Biochemist: The target is the coiled-coil protein SlyX from Paenibacillus, with this sequence: MSFEDQVAMILRQANRSAISTEALIQKIDTTLNHLIERLIQTGTQATVDRREETSPHTWEVTVGDFSFVLFSSDILEAAEDNEDYIEAVVEELFIQELEHAVSGE

The starting design is a 68-residue minibinder: SSEEERIVREEYGFEGRPMSEKLIKRLFILYLRRKIEELGLPEDSPEYQAKMARIAELQAEIAELKAQ

Predicted complex (target, then binder):
Amino acid sequence: MSFEDQVAMILRQANRSAISTEALIQKIDTTLNHLIERLIQTGTQATVDRREETSPHTWEVTVGDFSFVLFSSDILEAAEDNEDYIEAVVEELFIQELEHAVSGE
Amino acid sequence: SSEEERIVREEYGFEGRPMSEKLIKRLFILYLRRKIEELGLPEDSPEYQAKMARIAELQAEIAELKAQ
């Protein structure tokens, strides 16, 4: 295998990794927006603002008078980079961070 | 515990999937929260208090595992 072939293989793997990570981040975002919509439908004031310019990606969440930030790196670590676990992990971390924000006031 | 792992796998449909000890504990916390809501448990009931005590215990165990 030539040096050029080895470089090409590395670049293809990096591209597949980046595409896979973006799909996981999109599932996080979809999950959070669904959770916020559920809260709004029950009469709870809630917002989520996705910030793509940071690394890791973050979501600024507000529920009533309380706010917190969720980090893509924390969610992906907790979900073990597995799409199947993201919905449950996001819900648990959302509740955990909200509890912390409430207790810290 | 092995029973908590079994419940998590059955509840969320994760039979046969690789799951770490931390992930199992996180998902069992979520299971307990959902049970409290589903059953409408009053805060002064022993069932509510036992579930909340287990949640706090699991949260501490997860934090300890993250520190390793």

How does it sit on the target?

Structural biologist: Every structure and outcome here comes from computed predictions, not from measurements. The binder lays a loop and its second helix against an acidic, mostly helical surface. In the loop, Phe14 and Arg17 rest against target Asp84 and Tyr85. Met19 and the Pro18 backbone also meet that tyrosine, and Ser20 hydrogen-bonds to target Glu80.

Along the binder helix, Leu23, Leu27, Ile29 and Leu30 supply packing, while Lys22, Arg26, Arg33 and Arg34 form salt bridges with target Glu77, Glu92, Glu99 and Glu91, respectively. Each variant is compared with the parent sequence, meaning the best design so far.

Biochemist: Is the binder's Arg17 to Met variant predicted to bind worse than the parent sequence?

Structural biologist: No, far better, and Met17 is carried forward. This loop position gives up its salt bridge with target Asp84 but still lies against Asp84 and Tyr85. A flexible, nonpolar side chain probably suits the tyrosine ring better than a charge that must shed water to sit there.

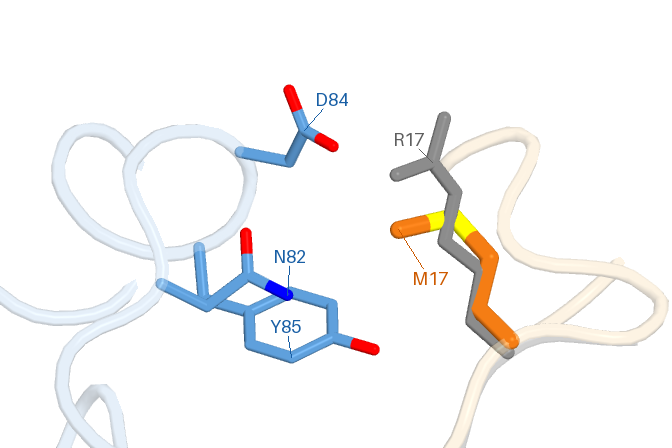
Binder Arg17 to Met beside target Asn82, Asp84 and Tyr85, with the old side chain gray, the new one orange and target residues blue. The close-ups each come from a single predicted structure, whose polar contacts are dashed; the text follows the consensus of the predictions, so the two can differ.

Biochemist: Is Phe14 to Lys bad news for binding?

Structural biologist: Yes, predicted binding suffers greatly. Phenylalanine covers target Asp84 and Tyr85, whereas lysine reaches only Asp84. Binder Pro18 also loses its backbone hydrogen bond to Tyr85, and Met17 and Arg26 lose some packing. The ring appears to seat the whole loop, which a positive charge cannot do even beside an acid.

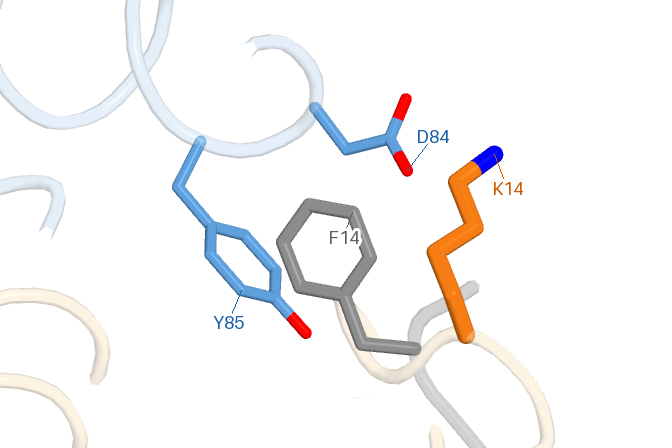
Binder Phe14 to Lys beside target Asp84 and Tyr85.

Biochemist: Do Met17 to Gly, Ile29 to Val, Leu30 to Pro and Arg34 to Tyr together tighten or loosen the modelled complex?

Structural biologist: They loosen it severely, and the model cannot place the binder reliably. In the parent sequence, Leu30 nestles against target Ala88, Glu91 and Glu92. Proline could distort that helix, and glycine removes the Met17 side chain, but no single substitution can be blamed.

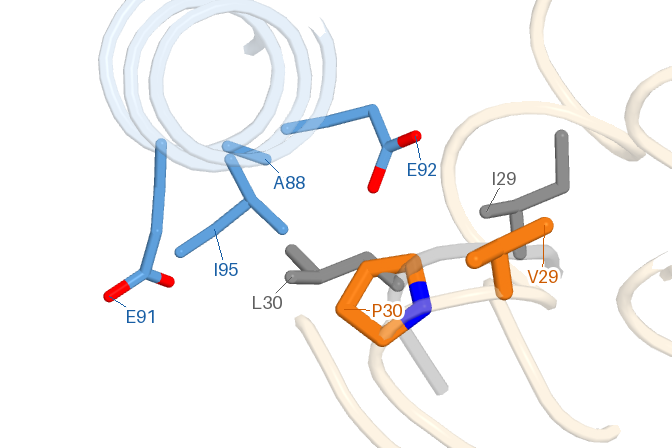
Binder Leu30 to Pro and Ile29 to Val with target Ala88, Glu91, Glu92 and Ile95.

Biochemist: Is the Arg6 to Glu variant expected to be a worse binder?

Structural biologist: No, it is about equivalent, so Arg6 stays. Neither side chain has a lasting contact with the target from this spot in the first helix, which may be why reversing the charge matters little.

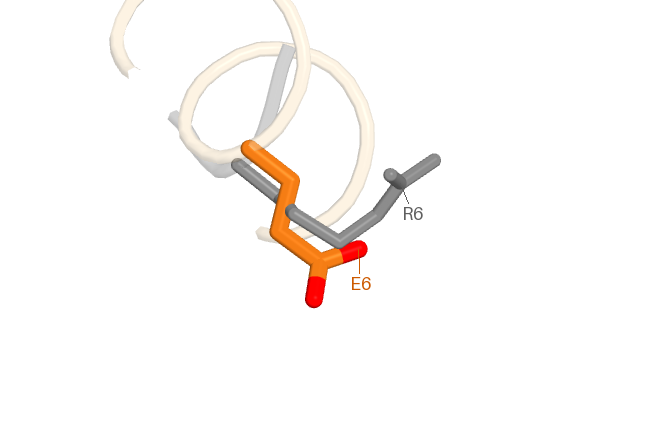
Binder Arg6 to Glu, with no target residue near enough to draw.

Biochemist: Does Met19 to Tyr spell trouble?

Structural biologist: Yes, computed binding falls sharply. Methionine in this loop leans on target Tyr85, and the variant has no dependable bound arrangement. A rigid, bulkier ring may not fit where methionine can bend, though there are no new contacts to confirm that.

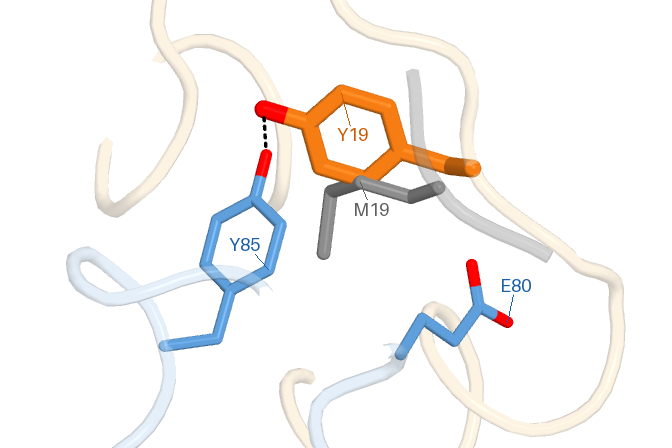
Binder Met19 to Tyr near target Glu80 and Tyr85.

Biochemist: In the model, does Arg34 to His tighten or loosen the complex?

Structural biologist: It tightens it, and His34 joins the parent sequence. On the second helix, a salt bridge to target Glu91 becomes a hydrogen bond, while binder Lys22 loses its bridge to target Glu77. Those contacts do not explain the gain, though a shorter side chain may cost less to hold still.

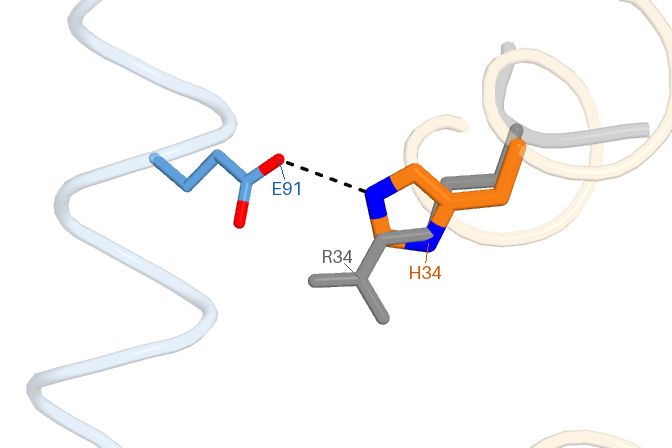
Binder Arg34 to His beside target Glu91.

Biochemist: Does Glu37 to Ala make predicted binding worse?

Structural biologist: No, it is much the same, and the parent sequence is unchanged. Removing an acid might seem useful against an acidic target, but neither residue at this second-helix position engages it steadily.

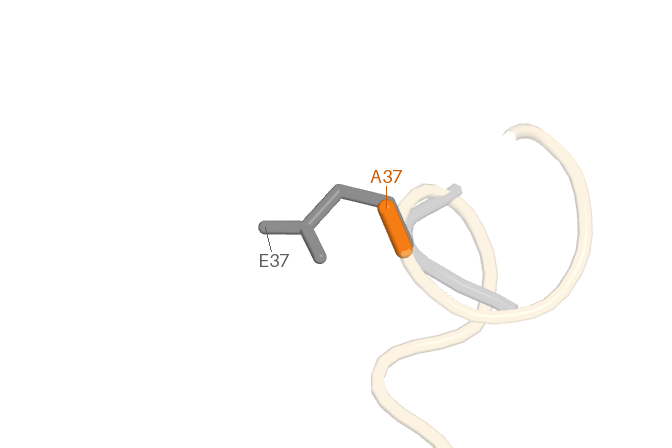
Binder Glu37 to Ala, with no target residue close enough to show.

Biochemist: Is Arg33 to Met bad news?

Structural biologist: Yes, modelled binding suffers badly. In the parent sequence, this second-helix arginine pairs with target Glu92 and Glu99 and lies across Ile95. Methionine keeps only the Ile95 contact, and binder Arg26 and Ile29 lose packing too. Nonpolar contact alone seems insufficient between these acids.

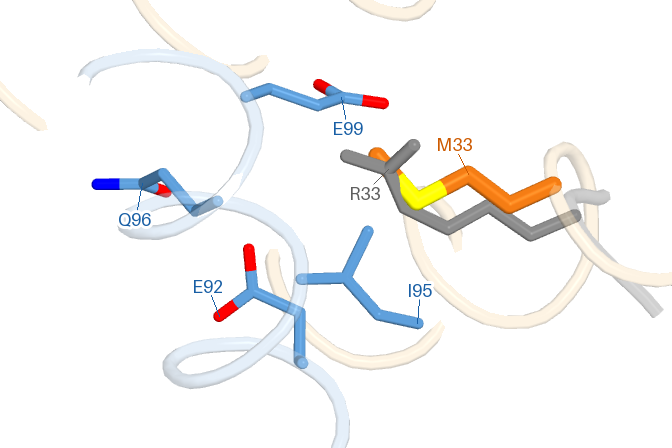
Binder Arg33 to Met among target Glu92, Ile95, Gln96 and Glu99.

Biochemist: With Met17 to Glu, Leu23 to Ile, Leu27 to Arg and Gln59 to Phe, is the computed complex tighter or looser?

Structural biologist: Far looser, with no trustworthy placement of the binder. Glu17 would bring a like charge toward target Asp84, and Arg27 would put a long, charged group where leucine meets target Ala88. Ile23 might also fit differently against target Glu80 and Tyr85. These are plausible causes, but the variant does not separate them.

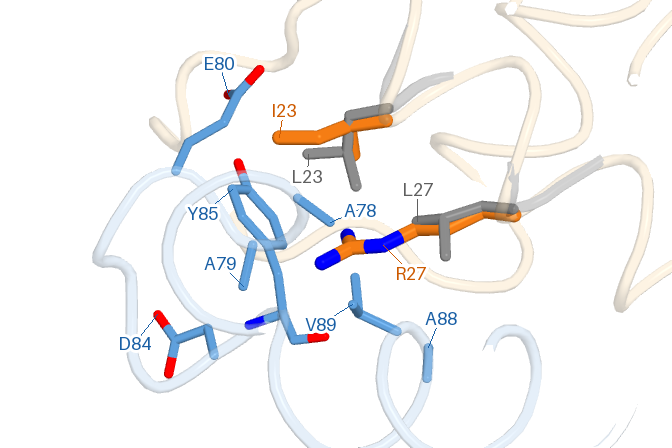
Binder Leu23 to Ile and Leu27 to Arg, laid onto the earlier design's pose, near target Glu80, Tyr85, Ala88 and Val89.

Biochemist: Is the Arg33 to Phe variant worse at binding than the parent sequence?

Structural biologist: Yes, it is predicted to be far worse. The ring still touches target Ile95, but the bridges to Glu92 and Glu99 vanish, and binder Arg26 loses contact with target Val89. Aromatic bulk apparently cannot replace the charge.

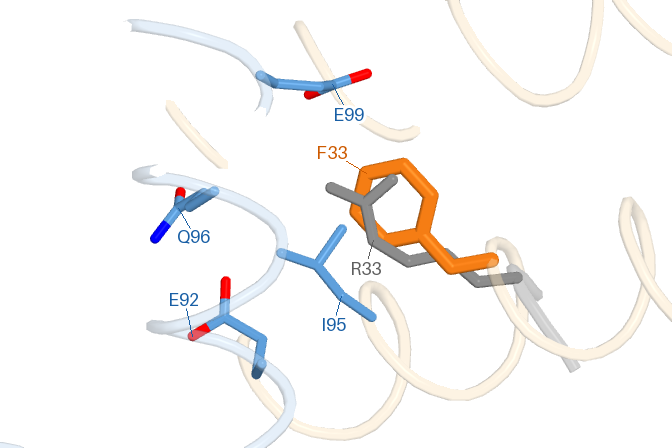
Binder Arg33 to Phe among target Glu92, Ile95, Gln96 and Glu99.

Biochemist: Does Met17 to Leu hurt?

Structural biologist: Yes, expected binding declines. Both side chains sit against target Asp84 and Tyr85, so the contacts leave this unexplained. Perhaps unbranched methionine follows the surface more closely than branched leucine.

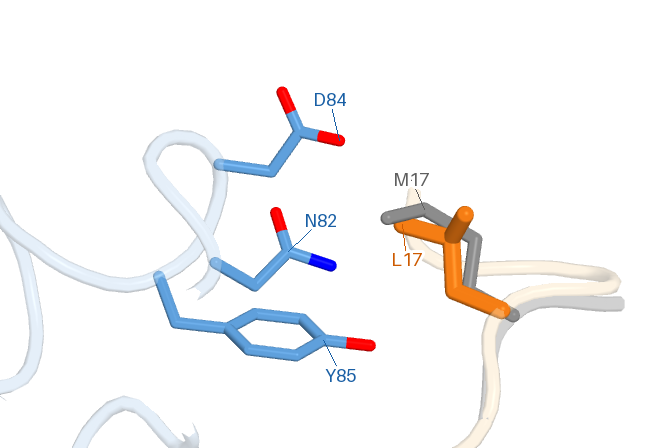
Binder Met17 to Leu beside target Asn82, Asp84 and Tyr85.

Biochemist: Take Phe14 to Leu, Met17 to Lys, Phe28 to Met and Lys51 to Ala. Does the modelled complex tighten or loosen?

Structural biologist: It loosens greatly. Leu14 retains target Tyr85 but loses Asp84, while Lys17 forms a salt bridge with Asp84 and loses Tyr85. Binder Leu30 and Arg33 also let go of target Glu92. Positions 28 and 51 have no stable contact before or after, so I suspect the loop substitutions, although neither is isolated.

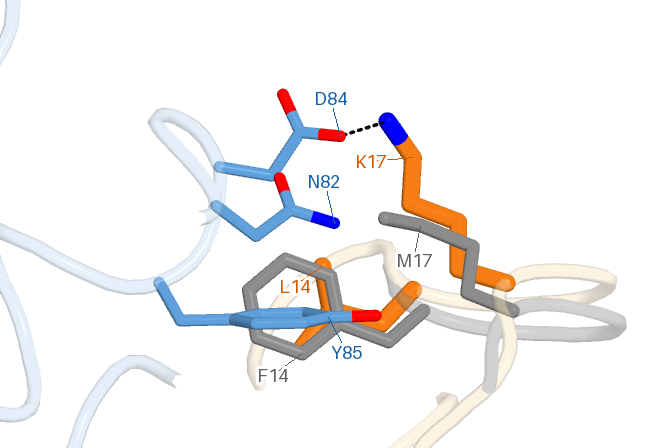
Binder Met17 to Lys and Phe14 to Leu beside target Asn82, Asp84 and Tyr85.

Biochemist: Is Arg33 to Gln predicted to give a weaker binder?

Structural biologist: Yes, much weaker. Glutamine stays against target Ile95 but cannot form the salt bridges to Glu92 and Glu99. Since methionine, phenylalanine and polar glutamine all keep that packing and all fare poorly, the positive charge is probably what they lack.

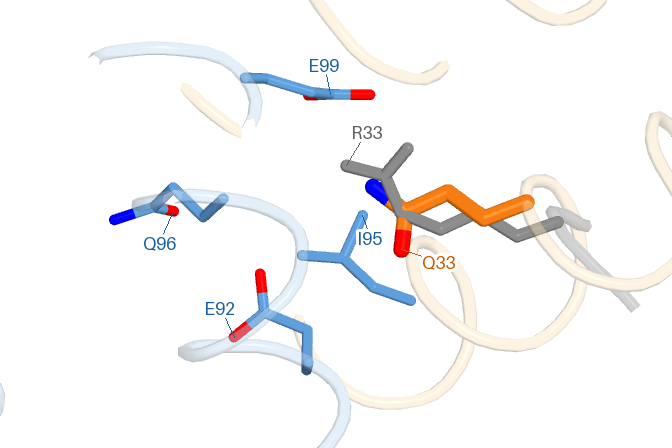
Binder Arg33 to Gln among target Glu92, Ile95, Gln96 and Glu99.

Biochemist: Are Tyr12 to Phe, Lys22 to Arg, Glu37 to Ala and Gln59 to Tyr bad news together?

Structural biologist: No, good news: predicted binding rises, and all four enter the parent sequence. Phe12, in the first helix, settles against target Ala88, where tyrosine has no lasting contact. Arg22 forms a salt bridge with target Glu77, which lysine only grazes.

In the third helix, Gln59 merely brushes target Gln96 and Glu99, whereas Tyr59 lies against Glu92 and Gln96 and hydrogen-bonds to Glu92, as a ring bearing a hydroxyl can. Binder Arg26 also trades target Ala78 and Val89 for Leu93 and a hydrogen bond to Gln96. Glu37 to Ala is about neutral alone, so the gain probably lies among the other three.

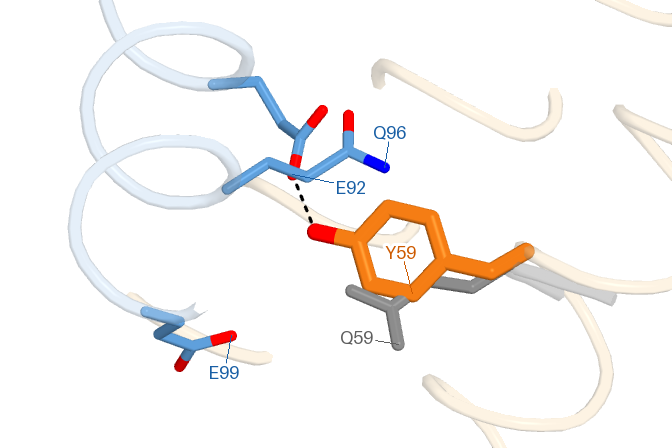
Binder Gln59 to Tyr beside target Glu92, Gln96 and Glu99.

Biochemist: In the model, do Phe14 to Leu, Met17 to Lys, Arg26 to Tyr and His34 to Arg tighten or loosen the complex?

Structural biologist: They loosen it a great deal. Tyr26 touches only target Ala78, giving up arginine's salt bridge to Glu92, hydrogen bond to Gln96 and contact with Leu93. Leu14 loses target Asp84, and binder Ser20 loses its backbone hydrogen bond to target Glu80. Lys17 and Arg34 bridge to target Asp84 and Glu91, yet the combination still suffers. The blame cannot be divided, but adding salt bridges evidently guarantees nothing.

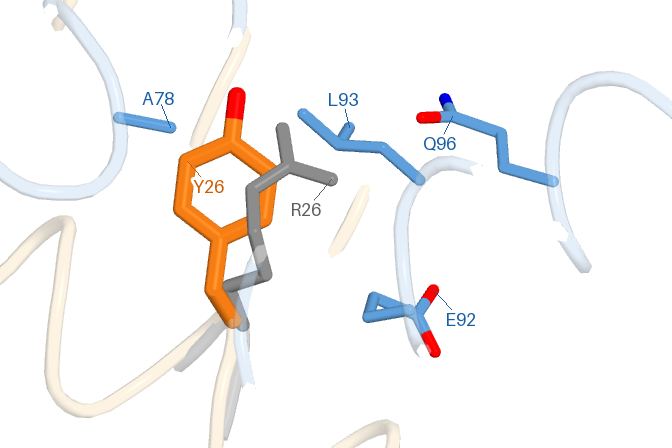
Binder Arg26 to Tyr among target Ala78, Glu92, Leu93 and Gln96.

Biochemist: Is a variant with Phe14 to Leu, Arg22 to Lys, Pro46 to Glu and Ala60 to Glu worse than the parent sequence?

Structural biologist: Yes, its computed binding is weaker. Leu14 again holds target Tyr85 without Asp84, and Lys22 falls short of a salt bridge with target Glu77. Positions 46 and 60, in the third helix, make no sustained contact either way. The lost contacts are the likelier cause, though extra negative charge could also count against an acidic target.

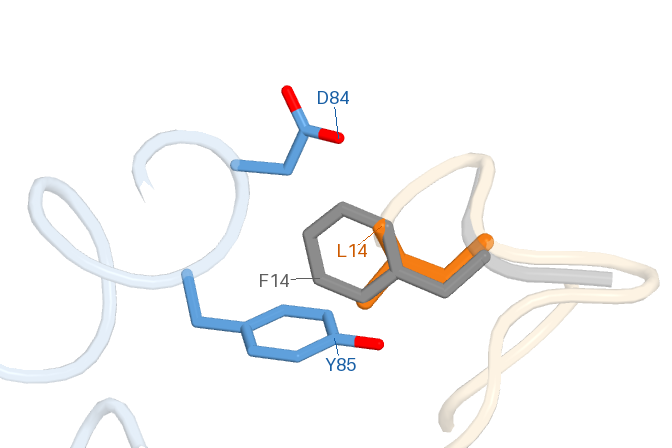
Binder Phe14 to Leu beside target Asp84 and Tyr85.

Biochemist: Do Arg26 to Gln, Leu27 to Val, Ile29 to Glu and Arg33 to Ser mean trouble for binding?

Structural biologist: Yes, predicted binding drops steeply, and the binder's position becomes uncertain. Both arginines that pair with target Glu92 are gone, and an acid replaces the isoleucine resting on it. Valine also offers less reach toward target Ala88. Lost attraction, added repulsion and poorer packing could all contribute.

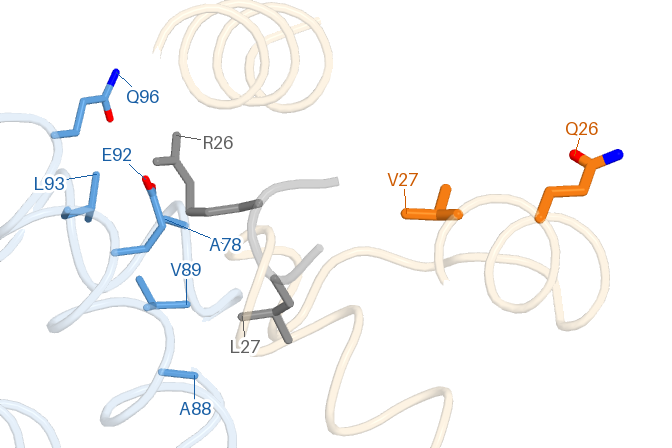
Binder Arg26 to Gln and Leu27 to Val, laid onto the earlier design's pose, near target Ala88, Glu92, Leu93 and Gln96.

Biochemist: Which design ranks best overall?

Structural biologist: The one combining Tyr12 to Phe, Arg17 to Met, Lys22 to Arg, Arg34 to His, Glu37 to Ala and Gln59 to Tyr. Its interface is modelled with confidence, and it is predicted to bind far better than the start. Its sequence is: SSEEERIVREEFGFEGMPMSERLIKRLFILYLRHKIAELGLPEDSPEYQAKMARIAELYAEIAELKAQ

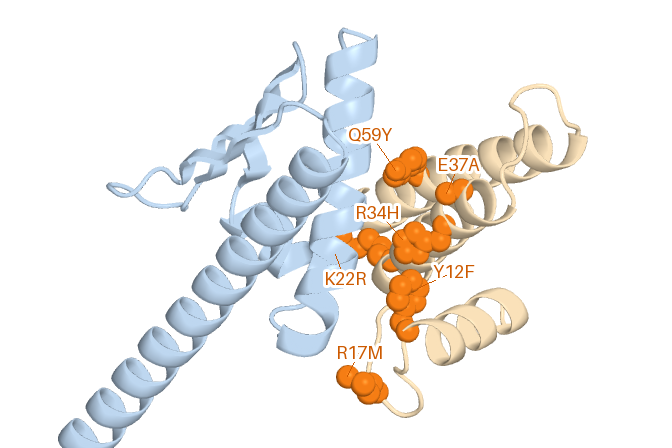
The whole final complex, with the target pale blue, the binder pale orange and side chains that differ from the start as orange spheres.

Biochemist: So what does this target want from a binder?

Structural biologist: Over target Asp84 and Tyr85, the predictions favor nonpolar loop residues of particular shapes: aromatic Phe14 and flexible Met17 and Met19, alongside hydrogen bonds from Pro18 and Ser20. At target Glu92 and Glu99 they favor positive charge, most clearly binder Arg33 and probably Arg26, which changes only alongside other positions. Opposite target Glu91, however, they prefer histidine to arginine at binder position 34.

Binder Leu23, Leu27, Ile29 and Leu30 provide the nonpolar face of the helix, though none is tested alone. Phe12, Arg22 and Tyr59 add contacts and are favored as part of a group.

The predictions argue against charged residues at binder positions 14 and 17, leucine at 17, tyrosine at 19 and a neutral residue at 33. Less directly, they warn against putting proline or charges into the helix's nonpolar face. Acidic as this surface is, they reward positive charge only in particular places.